Biochemist: How does a small protein grip a surface where greasy methionines lie among arginines and lysines, beside an exposed strand edge? That is the problem posed by this site on the copper chaperone PCu(A)C, from an FCB group bacterium.

The target sequence is MGRCMAYVLLLGLLATACSEPHPVEIGDAWVRNILPSQAVTAGYLTLTNSGDQQDRLVAVSTAAFDSVELHEMQVAARGVMKMRKSGPIDLPVNEPVTLERGGLHLMLIGARYPIAAGNDIPLTLHFERSGDLTVAARVKDQP

The starting minibinder is RLNGRIKLSEELYEKFVERFREKFDLDEDDDDGIYFDEDTNTVYFIGNYFSDEEIEEFYIEFLKS

Predicted starting complex, target first:
Amino acid sequence: MGRCMAYVLLLGLLATACSEPHPVEIGDAWVRNILPSQAVTAGYLTLTNSGDQQDRLVAVSTAAFDSVELHEMQVAARGVMKMRKSGPIDLPVNEPVTLERGGLHLMLIGARYPIAAGNDIPLTLHFERSGDLTVAARVKDQP
Amino acid sequence: RLNGRIKLSEELYEKFVERFREKFDLDEDDDDGIYFDEDTNTVYFIGNYFSDEEIEEFYIEFLKS
């Protein structure tokens, strides 16, 4: 009985999320590092709608950038990369939707302050049905 | 400071990428980080693959051709 007390002290903080969780779960949110002179970068995440109804990601916002756009990549002939605004992203029940290089992604435009690898950027996700969710996105050098 | 400020027609963008790959010895499968926004006809370099100086030098060469 007393043998587990040391482990509980370290793990207790992870188990204290008592509020009712948002029905859309976010996995591995991150943003590409940018050079100081650059005004734009890309962001990625995985969304899993664990609710009981279809939903849509309508918009994303952050205080770190002037705007965030939802984009879809198209690979044209000879591997030429083109993108355009995707519109709202459908989130079917229990079907993970992945924003990744070569597909759906976030464009973060107009950095308002210096962004560096290892920092976290708050992203507020605006859903059609389930309301807003804010997550931390890690700035990374790697894909 | 050209990243996100280069405007090209779609046709010129395809040529831009072709010549960029030639300069930096890249092929179709390499991650060059070059993207074209079809809504604004704007070229973006995403990621830390190329410096502002490399982009500017290439663009000057591209305009001469």

Structural biologist: Every structure and binding outcome here is computed, not measured. At the start, binder F36 and E38 pair their backbones with target M81 and M83. Binder Y35 and Y44 cover methionines, while the first helix offers E10 and E14 to target K82.

Biochemist: Is the interaction likely to be reinforced by E38I/N48G?

Structural biologist: Yes, likely reinforced. Binder loop residue I38 keeps the glutamate's backbone pairing with target M83 and still lies against K82 and R84, whose hydrocarbon stems may suit isoleucine. G48 only grazes target N33 and L35, where the asparagine rested, but the nearby binder F50 backbone gains a hydrogen bond to target Q38. Either replacement could be responsible, and both carry forward.

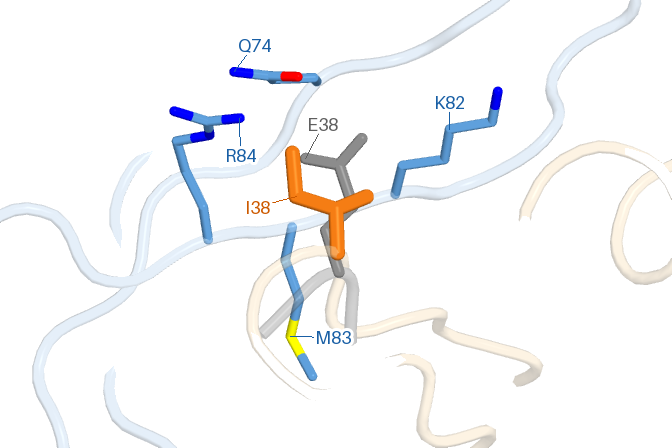
E38I beside target K82, M83 and R84, with the old side chain gray, the new one orange and target residues blue. Throughout, dashed lines are the polar contacts of just the one model drawn; the discussion ignores those that don't recur across predictions.

Biochemist: If I add G4N/I46L/Y49K, does predicted binding go down?

Structural biologist: No, it goes up. Binder G4 had no stable contact, whereas N4 nestles against target Q38 and V40 and hydrogen-bonds to the A39 and V40 backbone. L46 keeps the isoleucine's contacts with target R32, V40 and T41. K49 trades a hydrogen bond to R32 for a like-charge encounter, so I suspect the new loop anchor supplies the gain. This becomes the best design so far.

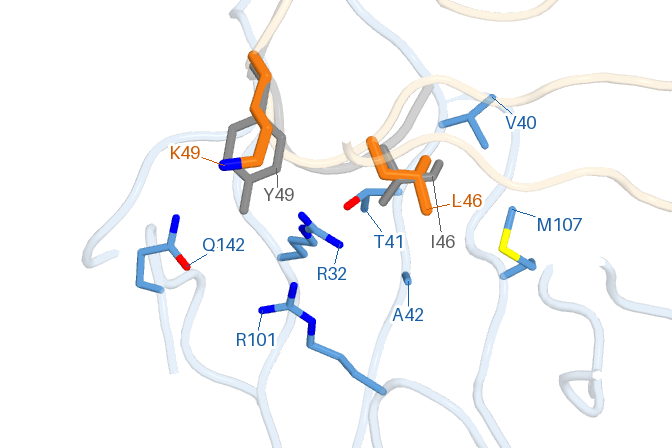
I46L and Y49K near target R32, V40 and T41.

Biochemist: Tag the E10A/L46Y prediction: better, worse or tie.

Structural biologist: Much worse. Alanine removes the binder helix's salt bridge from position 10 to target K82. Y46 reaches further than leucine, to target A42 and M83, but binder N3 and N4 lose their contacts with A39. The bulky ring may displace that loop.

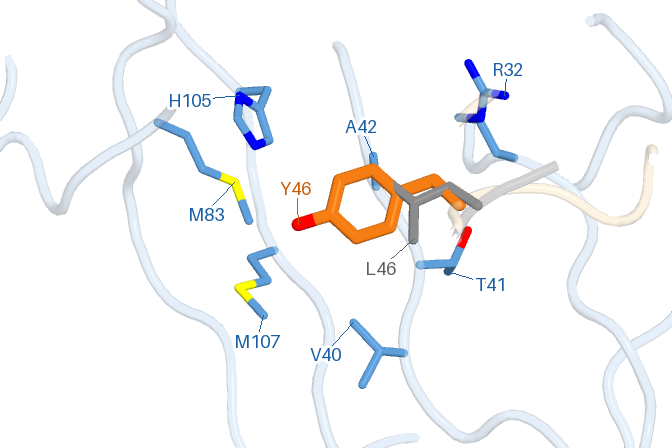
L46Y among target R32, V40, T41, A42 and M83.

Biochemist: Is D31Q/F36L expected to outperform the best design so far?

Structural biologist: No, they perform alike. Binder Q31 gives up loop salt bridges to target R32 and R101, resting against R101 and P143 instead. L36 preserves the strand pairing and the contact with target K82, suggesting that neither needs an aromatic ring. The variant is not kept.

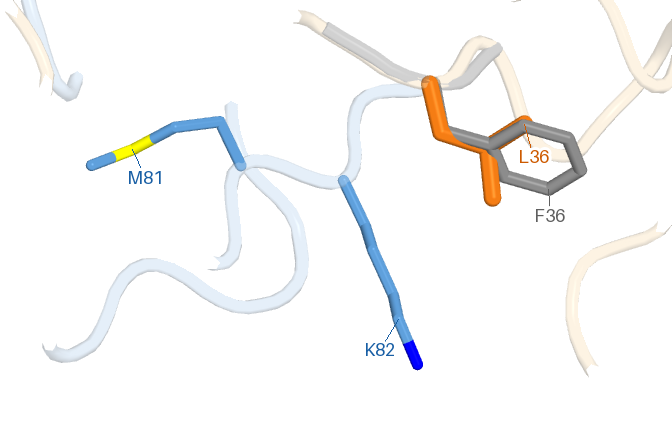
F36L beside target M81 and K82.

Biochemist: Would N3F/I34V make the binder better?

Structural biologist: Probably not; it looks far worse. Binder F3 loses the asparagine's contact with target A39, and V34 loses a faint strand contact with M81. The pose shifts, and binder N4's hydrogen bonds to the target backbone disappear. New salt bridges elsewhere apparently cannot compensate.

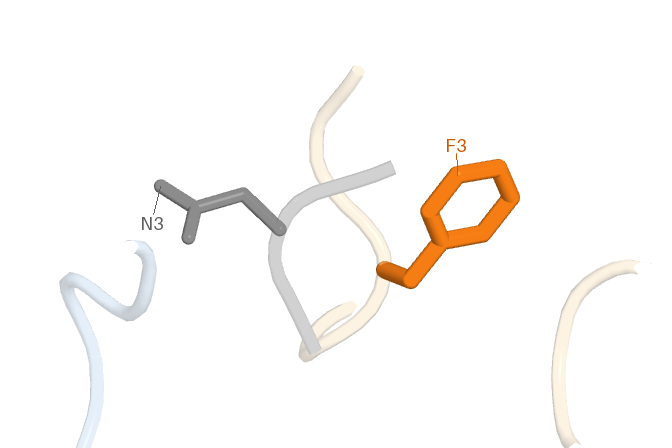
N3F, with the old binder laid onto the new pose and no target residue close enough to be drawn.

Biochemist: Is I34N/L46A/F50L/D52S likely to strengthen the interaction?

Structural biologist: No, it is likely to be badly undermined. The variant cannot be placed reliably, so there are no new contacts to interpret. Previously, binder L46 covered target V40 and T41, F50 and D52 hydrogen-bonded to Q38, and I34 brushed M81. Shrinking or polarizing hydrophobic side chains could harm the fold as well as the interface.

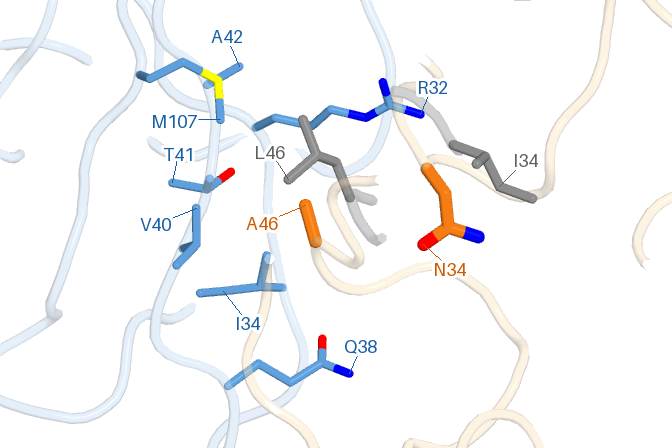
L46A and I34N near target R32, V40 and T41, with the variant laid onto the earlier design's pose.

Biochemist: If I introduce Y44T/G48W/I55Y, does modelled binding fall?

Structural biologist: Yes, steeply. Binder Y44, on the third strand, spanned target V40, M83 and M107; threonine only skims the methionines, probably too short to cover that patch. W48 meets target Q142 and P143, away from the loop that glycine bordered. In the second helix, Y55 loses a marginal contact with target Q38.

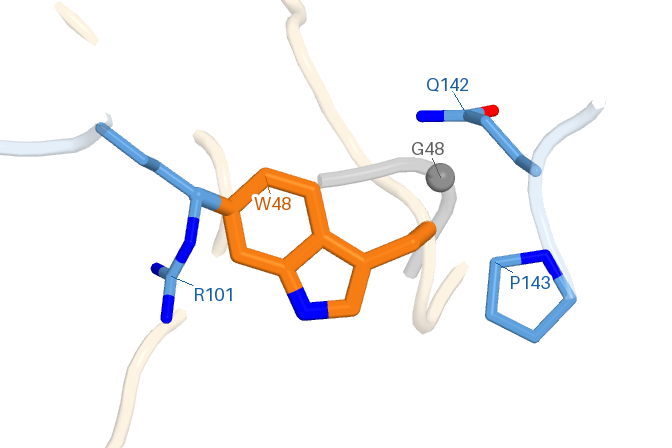
G48W near target R101, Q142 and P143, with the old binder laid onto the new pose.

Biochemist: Better, worse or tie for the predicted binding of Y13L/F36V/Y44W?

Structural biologist: Worse, by a wide margin. Binder Y13 lay across target V80, M81 and K82 and hydrogen-bonded to the M81 backbone. Leucine has no hydroxyl and makes no lasting contact. V36 retains the strand pairing, and W44 keeps the tyrosine's partners while adding target I109. That makes Y13L the likeliest cause, though it isn't isolated.

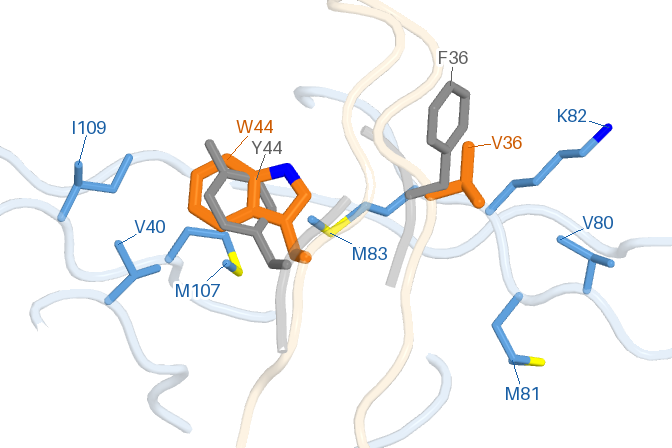
Y44W and F36V near target V40, M81, K82, M83, M107 and I109.

Biochemist: Does I34Y/Y35D beat the best design so far in the predictions?

Structural biologist: No, it falls far short. Binder Y34 brushes target R101 instead of M81. D35 gains a salt bridge to R101 but loses the tyrosine's contact with M81 and hydrogen bond to R32. It also puts a carboxylate against target M73 and M83, where shedding its water is probably costly.

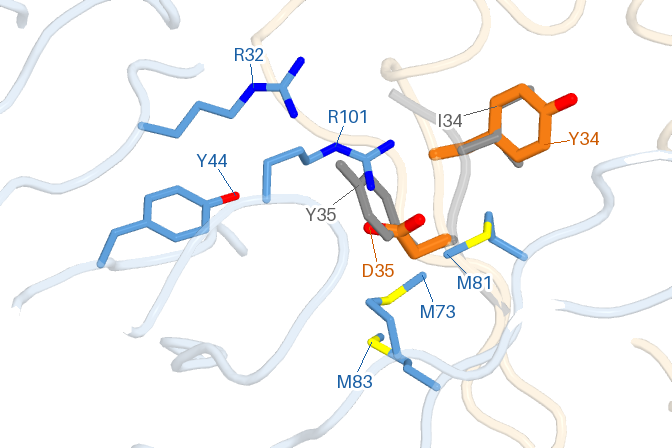
Y35D and I34Y near target R32, M73, M81, M83 and R101.

Biochemist: Would R21W/F45Y/G47D improve the binder?

Structural biologist: Probably not; it looks much weaker. Binder R21 reached from the first helix to hydrogen-bond with the backbone of target R78 and G79, and tryptophan finds no steady partner. Y45 gains only a glancing contact with target Q38, and D47, like the glycine, remains peripheral. Binder N3 and R5 also let go of target A39 and V40.

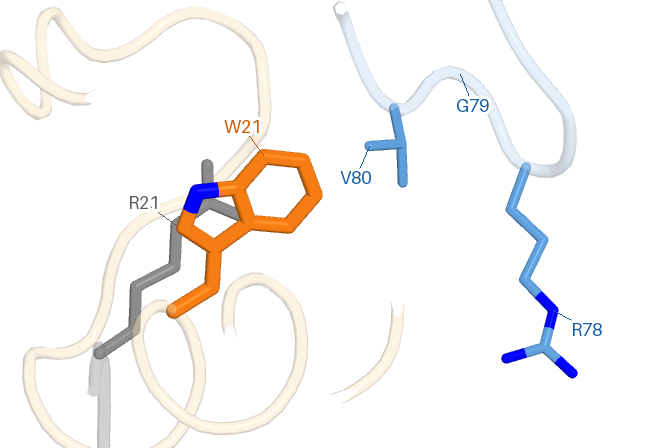
R21W near target R78, G79 and V80.

Biochemist: Is the interaction likely to be reinforced by N3G/F24Y/Y35M/K49T?

Structural biologist: No, likely left as is. Binder M35 loses the hydrogen bond to target R32 but keeps M73, M81 and M83 and adds H105; a flexible, nonpolar chain plausibly suits that cluster. T49 removes the like charge near R32, G3 loses target A39, and position 24 stays out of contact. Gains and losses may cancel, and nothing carries forward.

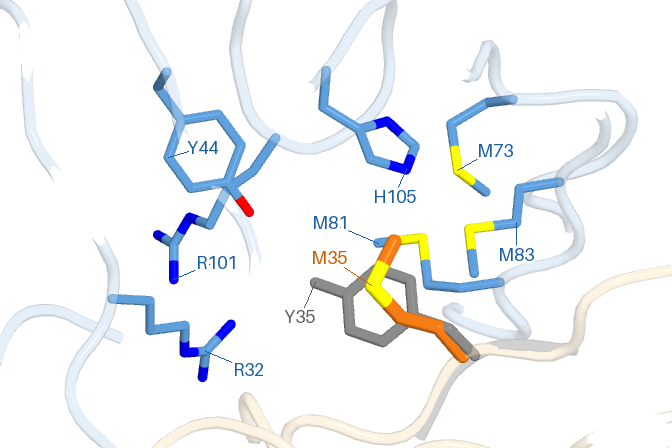
Y35M among target M73, M81, M83 and H105.

Biochemist: With E10D/G48S, does predicted binding go down?

Structural biologist: Yes, it drops. Binder D10 still forms the salt bridge to target K82, and S48 grazes L35 and Q38 much as glycine did, though no longer N33 or I34. The contacts don't really explain the loss. Aspartate is a poorer helix former, and the loop may need glycine's flexibility.

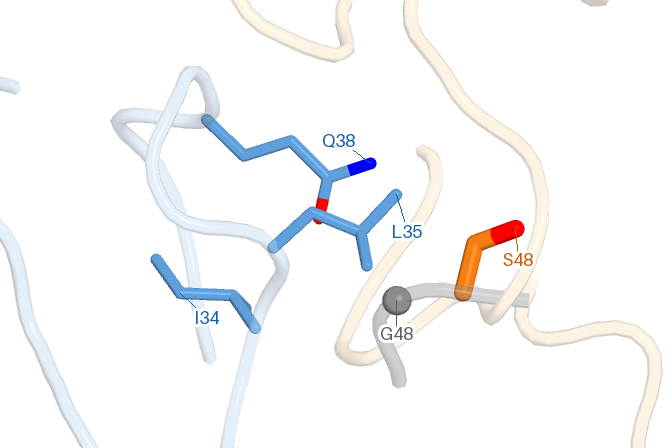
G48S beside target I34, L35 and Q38.

Biochemist: How would you tag the prediction for N3M/I55S?

Structural biologist: Far worse. Binder M3 loses target A39, and S55 loses a slight contact with Q38. Binder Y13 and Y35 also stop nestling against target M81. The direct losses seem small for such a fall; perhaps isoleucine helps seat the binder's second helix.

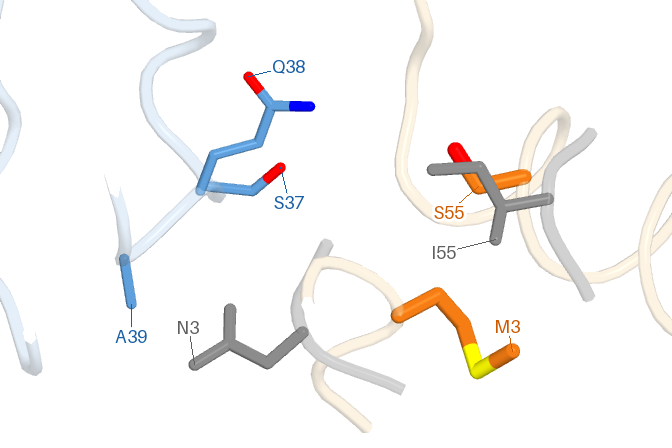
N3M and I55S near target S37, Q38 and A39.

Biochemist: Should we expect G47Q/K49M to outperform the best design so far?

Structural biologist: No, it underperforms. Binder M49 removes the like charge near target R32 but finds no partner. Q47 skims more of the neighbouring target loop than glycine did, without settling against it. Binder N3 and R5 lose target A39 and V40, so the added side chain may disturb the fit.

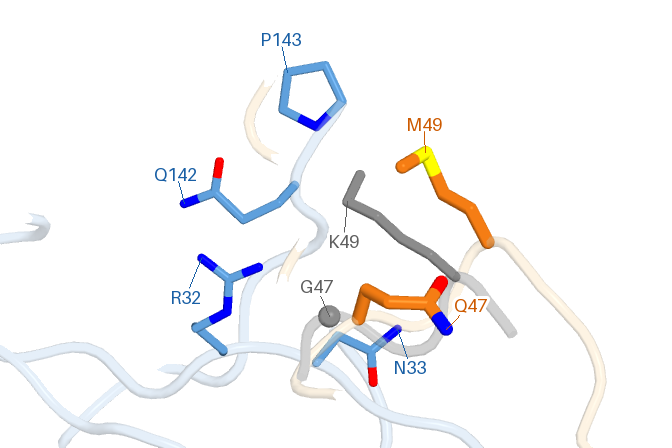
G47Q and K49M near target R32 and N33.

Biochemist: Would E10Y/D37K/D52H make a better binder?

Structural biologist: Probably not; it looks far worse, with no trustworthy docking arrangement. Binder D37 lay against target M83 near E69, so on paper lysine relieves a repulsion. But the variant also removes E10, which paired with target K82, and D52, which hydrogen-bonded to Q38. Losing those acids may be costly against such a basic site.

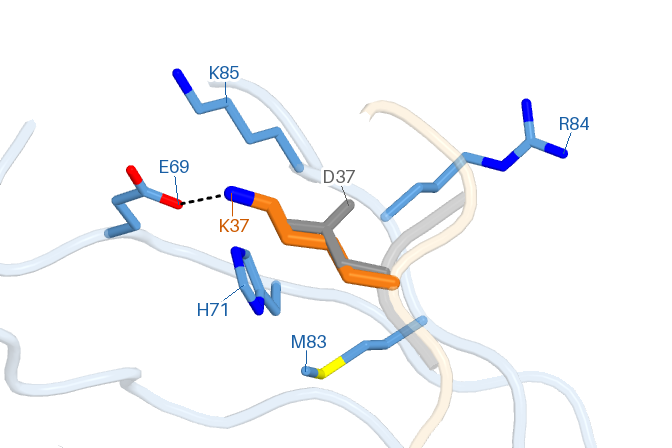
D37K near target E69, M83, R84 and K85.

Biochemist: Is N4R/I38Q likely to tighten the interaction?

Structural biologist: No, likely to loosen it. Binder Q38 preserves isoleucine's backbone pairing with target M83 and contact with K82. Binder R4, however, loses asparagine's hydrogen bonds to the target A39 and V40 backbone, and its neighbours N3 and R5 disengage too. This supports the idea that a short amide anchors that segment.

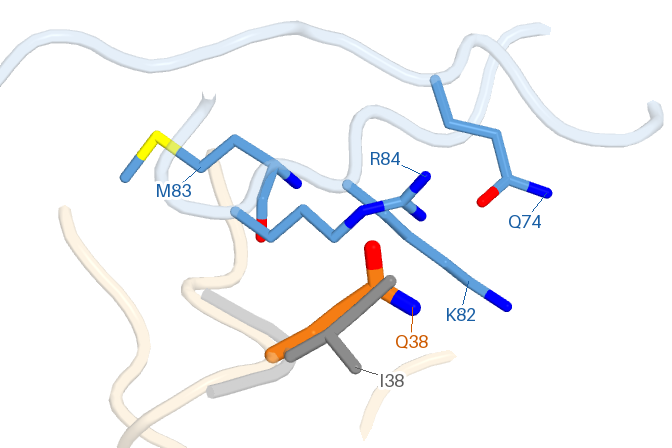
I38Q beside target K82, M83 and R84.

Biochemist: If I introduce G33L/Y35M/D39E/S51T, does computed binding go down?

Structural biologist: No, it goes up. Binder M35 again touches target M73, M81, M83 and H105, and T51 rests against L35, which serine only grazed. E39 keeps aspartate's contacts with target R84 and the K85 backbone, while L33, like glycine, just brushes R32. Better nonpolar contact is a plausible reason, but Y35M also appeared in a tie, so it cannot take sole credit. All these replacements carry forward.

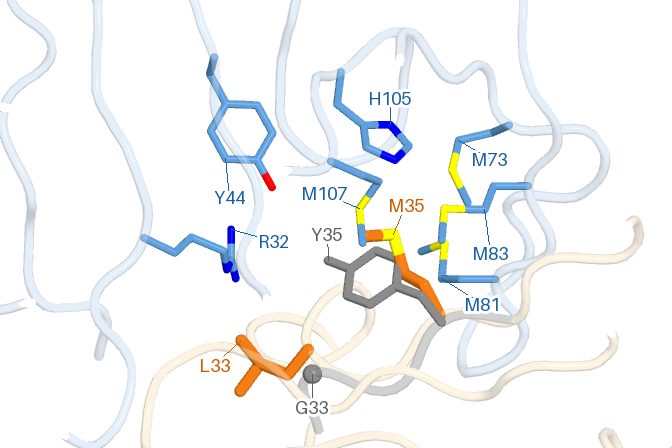
Y35M and G33L near target R32, M73, M81, M83 and H105.

Biochemist: Tag the N3W/Y13I/V17A prediction: better, worse or tie.

Structural biologist: Worse. Binder W3 loses target A39. I13 exchanges the tyrosine's hydrogen bond to the target M81 backbone and contact with K82 for a contact with V80. A17 sits closer against V80 than valine did, but binder E14 stops resting on V80 and K82. As with Y13L, the missing hydroxyl may matter.

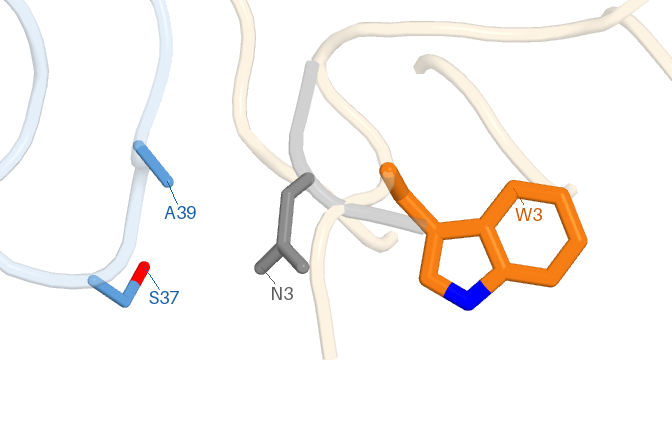
N3W near target S37 and A39.

Biochemist: Which design comes out best overall?

Structural biologist: The one combining E38I/N48G, G4N/I46L/Y49K and G33L/Y35M/D39E/S51T. It is predicted to bind far better than the start, with a confidently modelled interface.

Its sequence is RLNNRIKLSEELYEKFVERFREKFDLDEDDDDLIMFDIETNTVYFLGGKFTDEEIEEFYIEFLKS

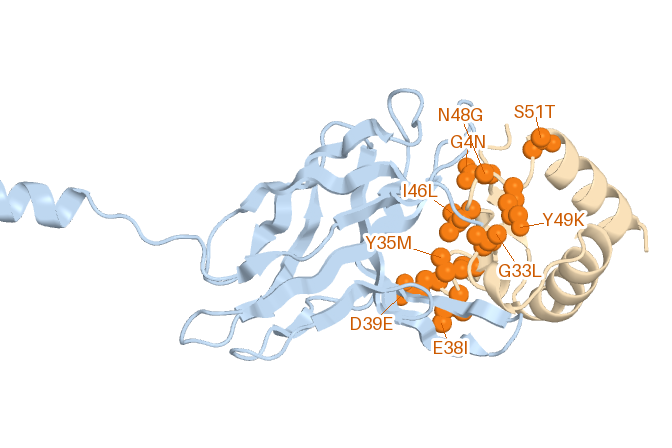
The whole final complex, with the target pale blue, the binder pale orange and side chains that differ from the start as orange spheres.

Biochemist: So what does this target want from a binder?

Structural biologist: The predictions favor backbone pairing from binder positions 36 and 38 to target M81 and M83, supported by nonpolar cover of the methionine patch: methionine or tyrosine at 35, tyrosine at 44 and leucine at 46. Around that core they favor short or well-placed hydrogen bonders, with binder N4 meeting the backbone of target A39 and V40, Y13 meeting that of M81, and D52 meeting Q38. Binder E10 and E14 complement target K82.

Because replacements came in groups, the cautions are inferences. The predictions argue against a charge at binder position 35, a small residue at 44, bulky hydrophobes at 3, and giving up Y13, R21 or the glycines at 47 and 48. An added salt bridge or a longer reach does not by itself improve predicted binding, especially when the existing anchors slip.